Shaping a minibinder against a GNAT acetyltransferase

The target is an acetyltransferase (GNAT) domain-containing protein from Actinomycetes. The binding site spans helices, strands and loops, and mixes aromatic and aliphatic side chains with charged ones. The binder is a 69-residue miniprotein with three helices. All structures and outcomes here come from computation, and no binding has been tested at the bench.

Target sequence: MADALVRPAGPDDAPILARLQIGIWQQAYPDLLPAAALLADPQVQAEVWAARVSAGGAVLLAFEGTEPVGLASTDPDPDDRGQGQVELLHVLPRWSRRGHGGRLLGAAAAELRKSGATRGTWWAPETDESVQQFLLGVGWAADGGRRVLDTSERTFTEIRYSGNLDLILL

Starting binder: SEAEKALEKVARKLLENLREAMKEYKESGGGEDEIGKIFSAIQSLRMVVYRNPELREELEEIIEEFKAS

The two are predicted to dock like this:
Amino acid sequence: MADALVRPAGPDDAPILARLQIGIWQQAYPDLLPAAALLADPQVQAEVWAARVSAGGAVLLAFEGTEPVGLASTDPDPDDRGQGQVELLHVLPRWSRRGHGGRLLGAAAAELRKSGATRGTWWAPETDESVQQFLLGVGWAADGGRRVLDTSERTFTEIRYSGNLDLILL
Amino acid sequence: SEAEKALEKVARKLLENLREAMKEYKESGGGEDEIGKIFSAIQSLRMVVYRNPELREELEEIIEEFKAS
Repeated sequence: MADALVRPAGPDDAPILARLQIGIWQQAYPDLLPAAALLADPQVQAEVWAARVSAGGAVLLAFEGTEPVGLASTDPDPDDRGQGQVELLHVLPRWSRRGHGGRLLGAAAAELRKSGATRGTWWAPETDESVQQFLLGVGWAADGGRRVLDTSERTFTEIRYSGNLDLILL
Repeated sequence: SEAEKALEKVARKLLENLREAMKEYKESGGGEDEIGKIFSAIQSLRMVVYRNPELREELEEIIEEFKAS
């Protein structure tokens, strides 16, 4: 296998980050979002990522050799220094089960610990069993947080998971 | 900082886009394409407003107004 690597993202990575994020949305919310609508604005997503990368926090890319295969984005909680949020963590399905998810989360947790956090949170779609099992596997659990977008035609629910940044399986 | 100004600029642009998408959704009678635009705008905004309490509150107010109408 080519070398597996996790590194900080730079501004030139914004298009790759945008493409990976669209894959996350398609995987997490396939019944809610038409794929064409998500793909219509890759430039907007790249502008979002360029700004996000420039702002600091931990934006990380995972590679298999030279191929980008996953991302993580985290930020310390501005209102509680003991907590940090995993904004996104995604590995493309073709590259799953090769340890990239664990390497990304481990690196993200280390960055959040540097900022003073001891606990992390992640909002997982209620319908995404794969993400939920991953979070349980590292020792995190649903903590009662819920947020709902109800558009009268569709309901989209996210469940908050939280746990210690000293991860069990890493 | 310059990075915080960049996030704020993108966030304000996305908030305008979100308001337009919500208006289109109500004018269309609830089409799936408009739902997709609203959802993607909200998810993008959550990443860029996280450090800005004023913009976080604005985003949540817009979401609540949309749900109530």

At the outset, the binder's first helix lies against target Val48, Ala51 and Ala55. Its second helix runs past target Trp25, Trp49 and Leu88, and its third reaches target Asp79 and Thr151. Each mutant is compared with the template, meaning the best design so far.

What happens with K67L, in the binder's third helix?

Prediction: The mutant scores about level with the template, which stays in place. Lys67 only grazes target Val148 and Asp150, while leucine rests against Leu149 and Asp150. The added nonpolar contact brings no clear benefit.

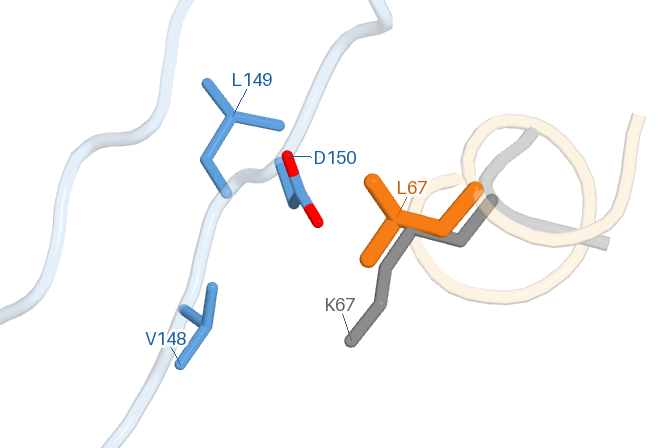
K67L near target Val148, Leu149 and Asp150, with the old side chain in gray, the new one in orange and target residues in blue. Only one of the repeated predictions is pictured each time, with dashes for its possible hydrogen bonds; the text counts only contacts that most of the models share.

How does V48Y, in the second helix, fare?

Prediction: It scores far below the template. The binder's Val48 makes only glancing contact with the target's own Val48, and with tyrosine there, no reliable binding mode emerges. A large ring may not fit beside the target helix, though that is an inference from size alone.

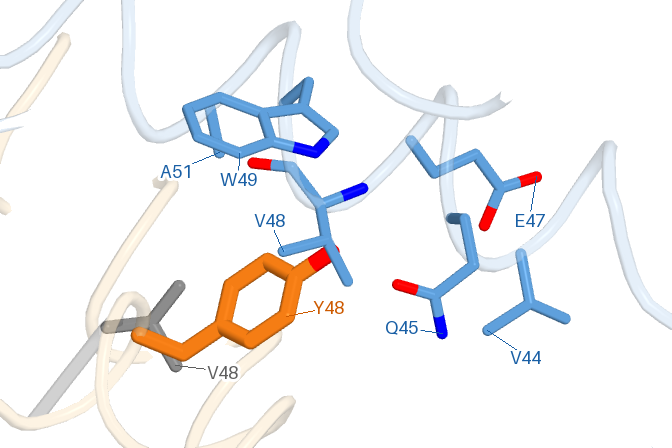
V48Y laid onto the earlier design's pose, near target Gln45, Val48 and Trp49.

What does Q43E do in the middle of the second helix?

Prediction: This mutant scores above the template. Gln43 simply leans on target Trp25. Glutamate keeps that contact, adds hydrogen bonds to Trp25 and His90, and reaches Leu88, while binder Met47 picks up target Arg52. The two side chains are nearly the same shape, so the gain probably comes from the carboxylate, a strong acceptor for ring NH groups. Q43E becomes part of the template.

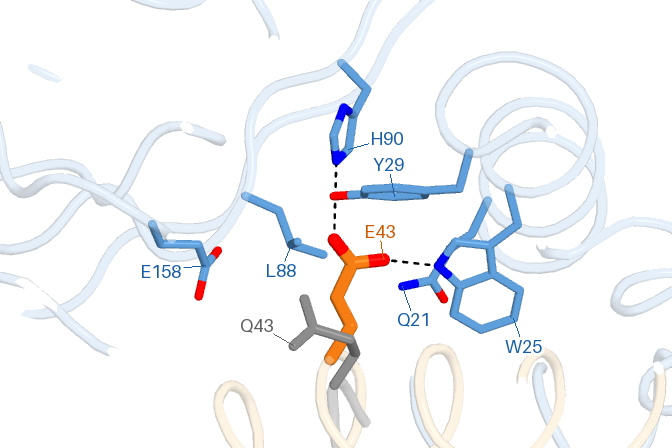
Q43E with target Trp25, Leu88 and His90.

What about R56V, in the third helix?

Prediction: The score falls far below the template's. Arg56 forms a salt bridge with target Asp79, and the valine mutant cannot be placed on the target with confidence. Valine has neither the charge nor the reach for that pairing, and its branched shape is also less suited to a helix.

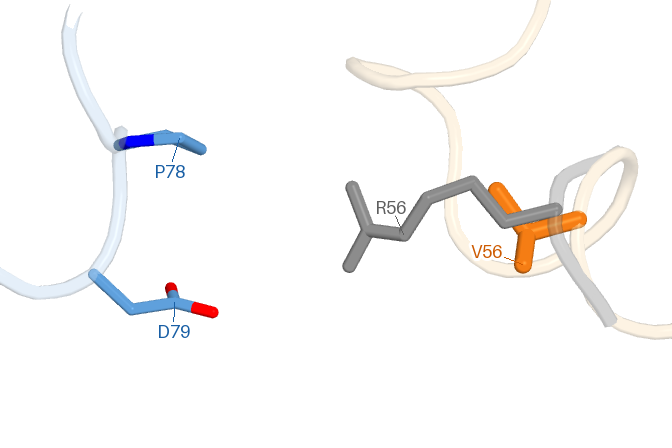
R56V beside target Pro78 and Asp79.

What is the effect of M47F, in the second helix?

Prediction: M47F scores far below the template. Met47 nestles among target Trp49, Arg52 and Leu88, whereas phenylalanine leaves the complex without a dependable pose. Both are hydrophobic, which suggests that shape matters: methionine can bend to fit where a rigid ring cannot.

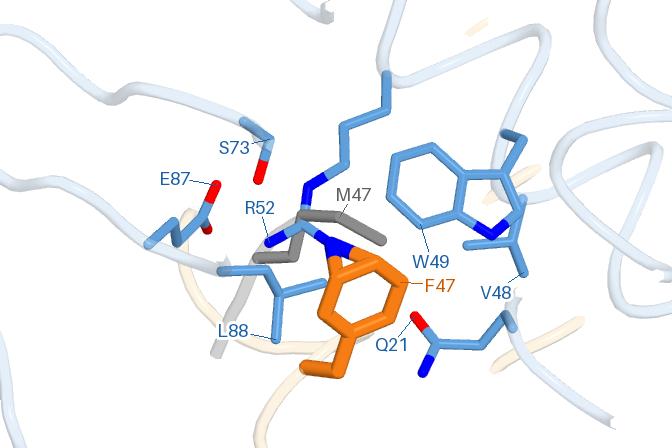
M47F among target Trp49, Arg52, Glu87 and Leu88.

Back at position 43, how does E43N compare?

Prediction: It lands far below the template. Asparagine loses glutamate's hydrogen bonds to target Trp25 and His90, and only brushes Trp25 and Leu88. Binder Tyr25 also loses a hydrogen bond to target Ser152. Asparagine is neutral and one carbon shorter, so together with the glutamine result this suggests that both reach and charge count here.

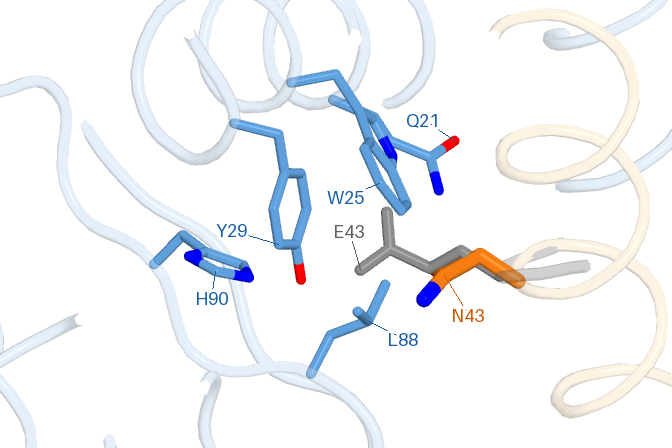
E43N with target Trp25, Leu88 and His90.

What follows from Y25Q, in the first helix?

Prediction: This mutant scores far below the template. Binder Tyr25 lies against target Thr151 and hydrogen bonds to Thr151 and Ser152. With glutamine, the binding mode becomes uncertain. Glutamine can form hydrogen bonds too, so the missing ingredient is plausibly the ring, which supplies a broad surface and holds the hydroxyl in position.

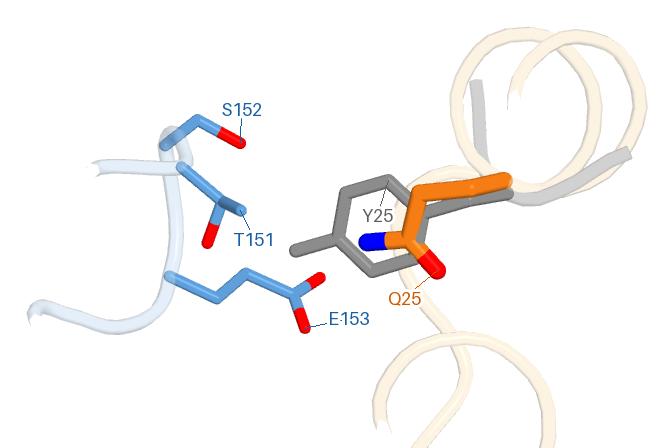
Y25Q beside target Thr151, Ser152 and Glu153.

How does the second helix respond to R46Y?

Prediction: The mutant comes in far below the template, with no trustworthy pose. Arg46 sits against target Arg147, bringing two positive charges together, and replacing it might seem a relief. The contacts do not explain the loss. Arginines can stack on one another, though, so a like-charge pair is not necessarily a flaw.

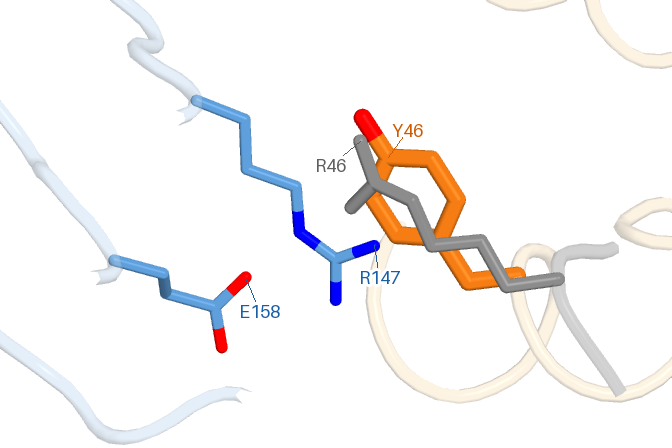
R46Y near target Arg147 and Glu158.

What does M47K do?

Prediction: It scores far below the template. Methionine's fit against target Trp49, Arg52 and Leu88 gives way to a complex with no settled arrangement. Lysine is similarly long and flexible, but it would bring a positive charge into a partly hydrophobic recess beside Arg52. Flexibility alone appears insufficient.

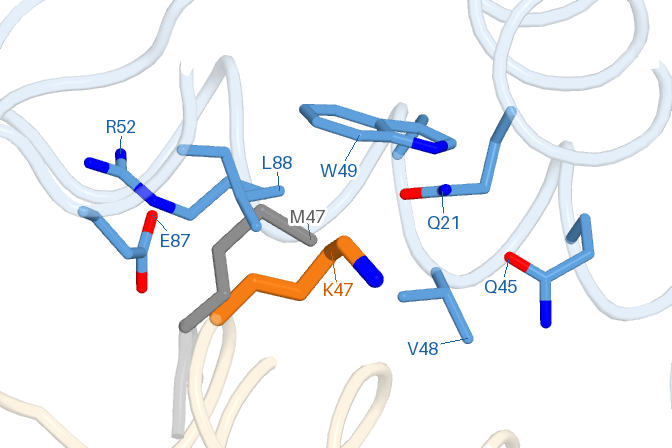
M47K among target Trp49, Arg52, Glu87 and Leu88.

And R56Y, in the third helix?

Prediction: This one scores below the template. The salt bridge to target Asp79 disappears and the binder adopts a different pose, in which Tyr56 touches target Thr151 and hydrogen bonds to the Ser152 backbone. Neither replacement for Arg56 can pair with Asp79 by charge, and both lose ground, so the arginine may help set the binder's orientation.

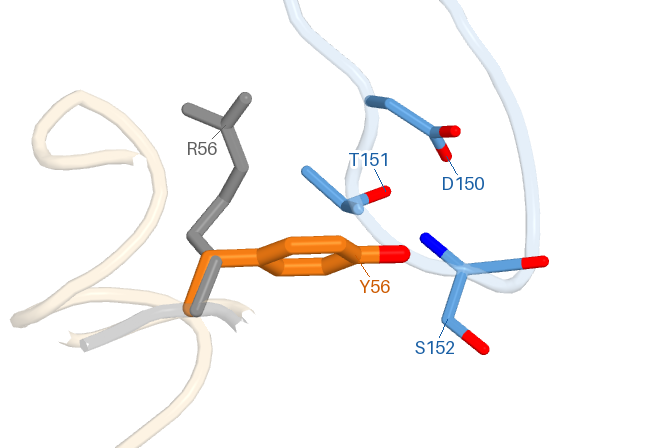
R56Y near target Asp150, Thr151 and Ser152, with the old binder laid onto the new pose.

What happens with L7S, early in the first helix?

Prediction: L7S scores far below the template. Leu7 covers target Ala51 and Ala55, which serine scarcely reaches, and binder Arg51 loses its hydrogen bond to the Ala55 backbone. Alanines offer a low, nonpolar surface, so the binder probably has to supply the hydrophobic bulk.

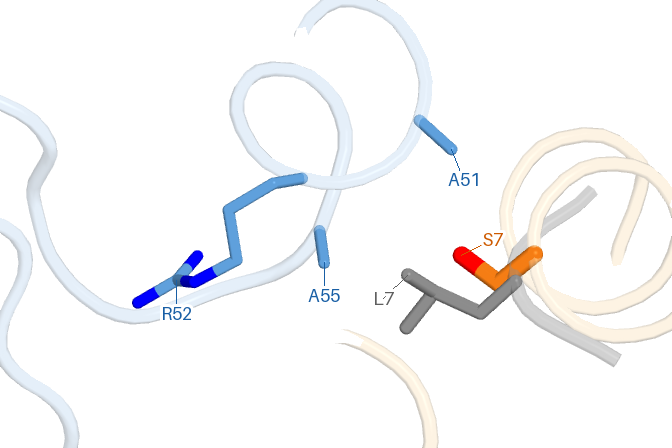
L7S facing target Ala51, Arg52 and Ala55.

How does K37I, in the second helix, turn out?

Prediction: The result is far below the template. Lys37 has no lasting contact with the target. Isoleucine meets target Trp25, Tyr29 and Leu32, but the binder shifts. Although its first helix gains contacts with target Leu38, Leu39 and Ser54, binder Leu7 leaves Ala55, and binder Tyr25 loses its hold on Thr151 and its hydrogen bond to Ser152. The new hydrophobic patch seems to draw the binder away from a better arrangement.

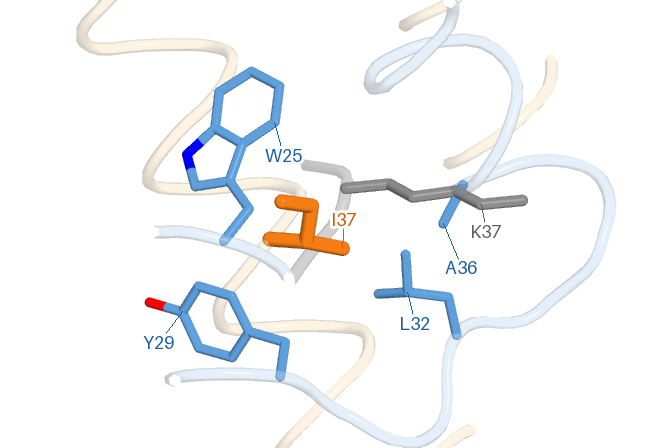
K37I near target Trp25, Tyr29 and Leu32, with the old binder laid onto the new pose.

What is the effect of K67W?

Prediction: It scores far below the template. In the current template, Lys67 hydrogen bonds to the backbone of target Val148 and touches Asp150. Tryptophan spreads over Leu149, Asp150 and Thr151 without that bond. Meanwhile, binder Tyr25, Glu43 and Phe66 lose their packing against target Thr151, Leu88 and Leu149, respectively. The large ring may be crowding the interface.

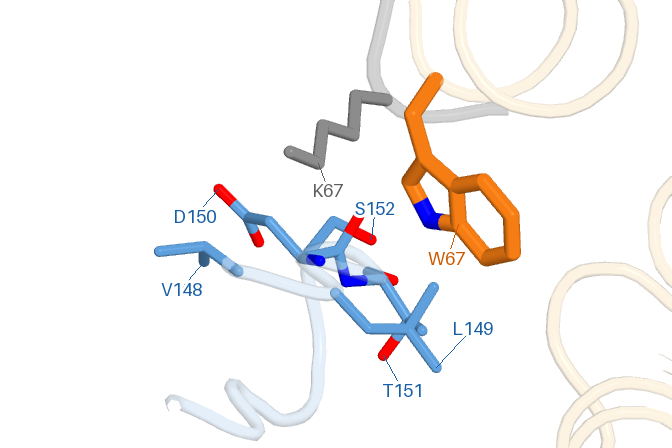
K67W along target Val148, Leu149, Asp150 and Thr151.

At the same position, what about K67N?

Prediction: This mutant scores above the template. Asn67 keeps the hydrogen bond to the target Val148 backbone, adds one to the Asp150 backbone, and lies against Leu149 and Asp150. Binder Ile35 and Ile38 also gain contacts with target Thr151 and Leu149, respectively. A small amide can both donate and accept hydrogen bonds, which suits an exposed strand edge. Leucine and tryptophan reach Leu149 as well, so the backbone pairing is the likelier source of the gain. K67N joins Q43E in the template.

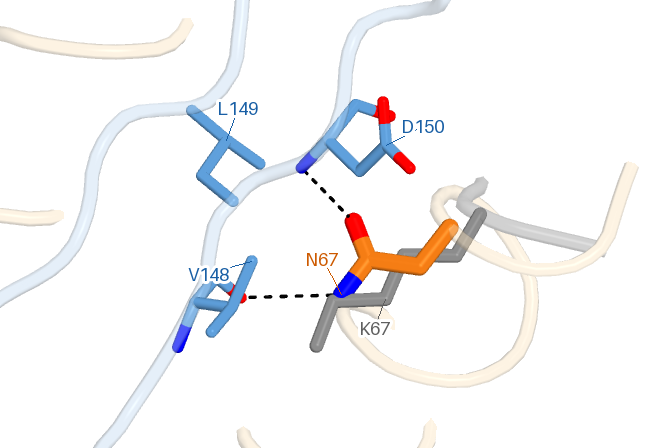
K67N along target Val148, Leu149 and Asp150.

What does I35W do near the start of the second helix?

Prediction: I35W scores above the template. Ile35 touches target Thr151 and Phe156. Tryptophan sits against Leu149, Arg154 and Phe156, and hydrogen bonds to the backbone of Leu32. Binder Tyr25 and the Gly30 backbone gain hydrogen bonds to target Glu153 and Arg154, respectively, though binder Ile38 leaves Leu149 and binder Arg51 loses its bond to Ala55. This part of the site appears to have room for a broad ring, plus a partner for its NH. The substitution is carried forward.

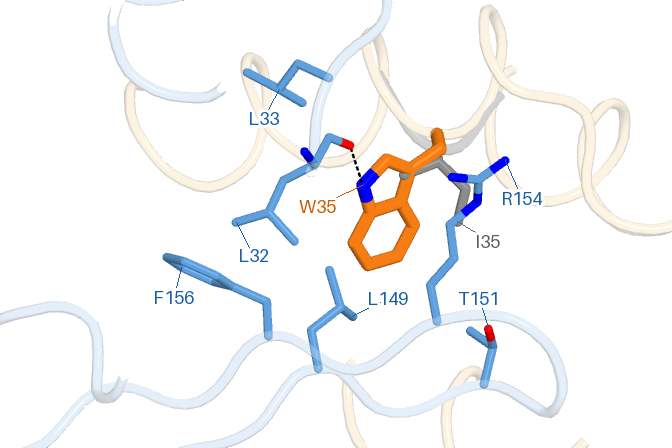
I35W among target Leu32, Leu149, Arg154 and Phe156.

How does S40M, in the second helix, compare?

Prediction: The mutant scores roughly even with the template and is not kept. Ser40 touches target Trp25, and methionine extends that contact to Ala36, Ala37 and Ala40. However, binder Val10, Lys13 and Glu32 lose contact with target Glu47, Val44 and Pro34, respectively. The gains and losses may simply cancel.

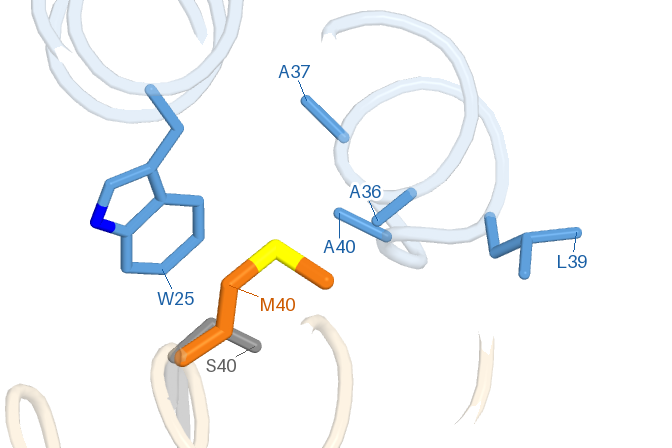
S40M near target Trp25, Ala36, Ala37 and Ala40.

What happens with M47Y?

Prediction: It scores far below the template. Met47 now contacts target Trp49, Arg52, Glu87 and Leu88. Tyrosine loses Leu88, while gaining Val48 and a backbone hydrogen bond with Arg52. Binder Val10, Lys13 and Glu32 also lose contacts. Taken with phenylalanine and lysine, this suggests a recess that prefers a side chain both flexible and uncharged.

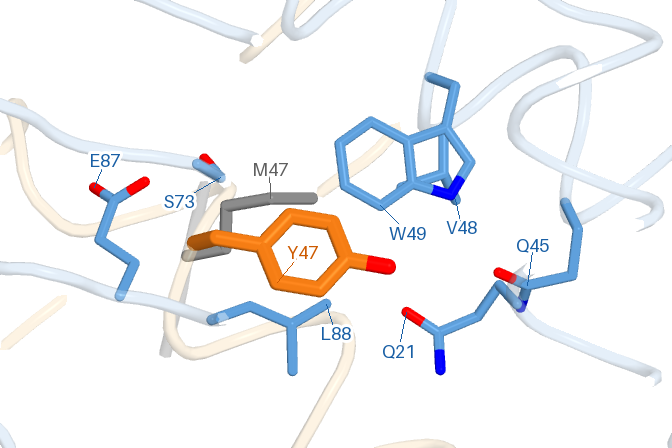
M47Y among target Val48, Trp49, Glu87 and Leu88.

The best design overall is I35W/Q43E/K67N. It scores far above the starting binder, and its interface is predicted with confidence.

Final binder: SEAEKALEKVARKLLENLREAMKEYKESGGGEDEWGKIFSAIESLRMVVYRNPELREELEEIIEEFNAS

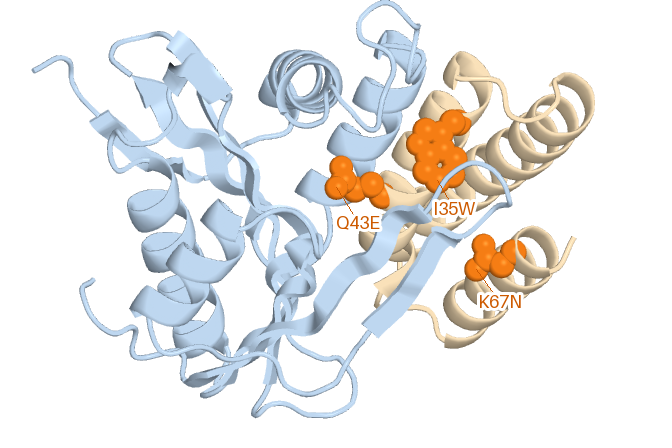
The whole final complex, with the target in pale blue, the binder in pale orange and the side chains that differ from the start as orange spheres.

The predictions favor a binder centered on its second helix. That means glutamate at 43 to hydrogen bond with target Trp25, methionine at 47 for the recess by Trp49 and Leu88, and tryptophan at 35 against Leu149, Arg154 and Phe156. Binder Phe39 also sits among target Trp25, Tyr29, Leu33 and Phe156, although it was never varied. On the flanks, they favor leucine at 7 over target Ala51 and Ala55, tyrosine at 25 against the Thr151 loop, and asparagine at 67 to pair with the backbone of Val148 and Asp150. Arginine is preferred to the replacements tried at 46 and 56, even though the Arg56 salt bridge is not a steady contact in the final complex.

The predictions disfavor rings or a positive charge at 47, bulky aromatics at 48 and 67, a shorter neutral side chain at 43, a small polar one at 7, and isoleucine at 37. Extra hydrophobic contact alone is not enough on this target. The substitutions that raise the score each add a hydrogen bond while leaving the binder's pose largely intact.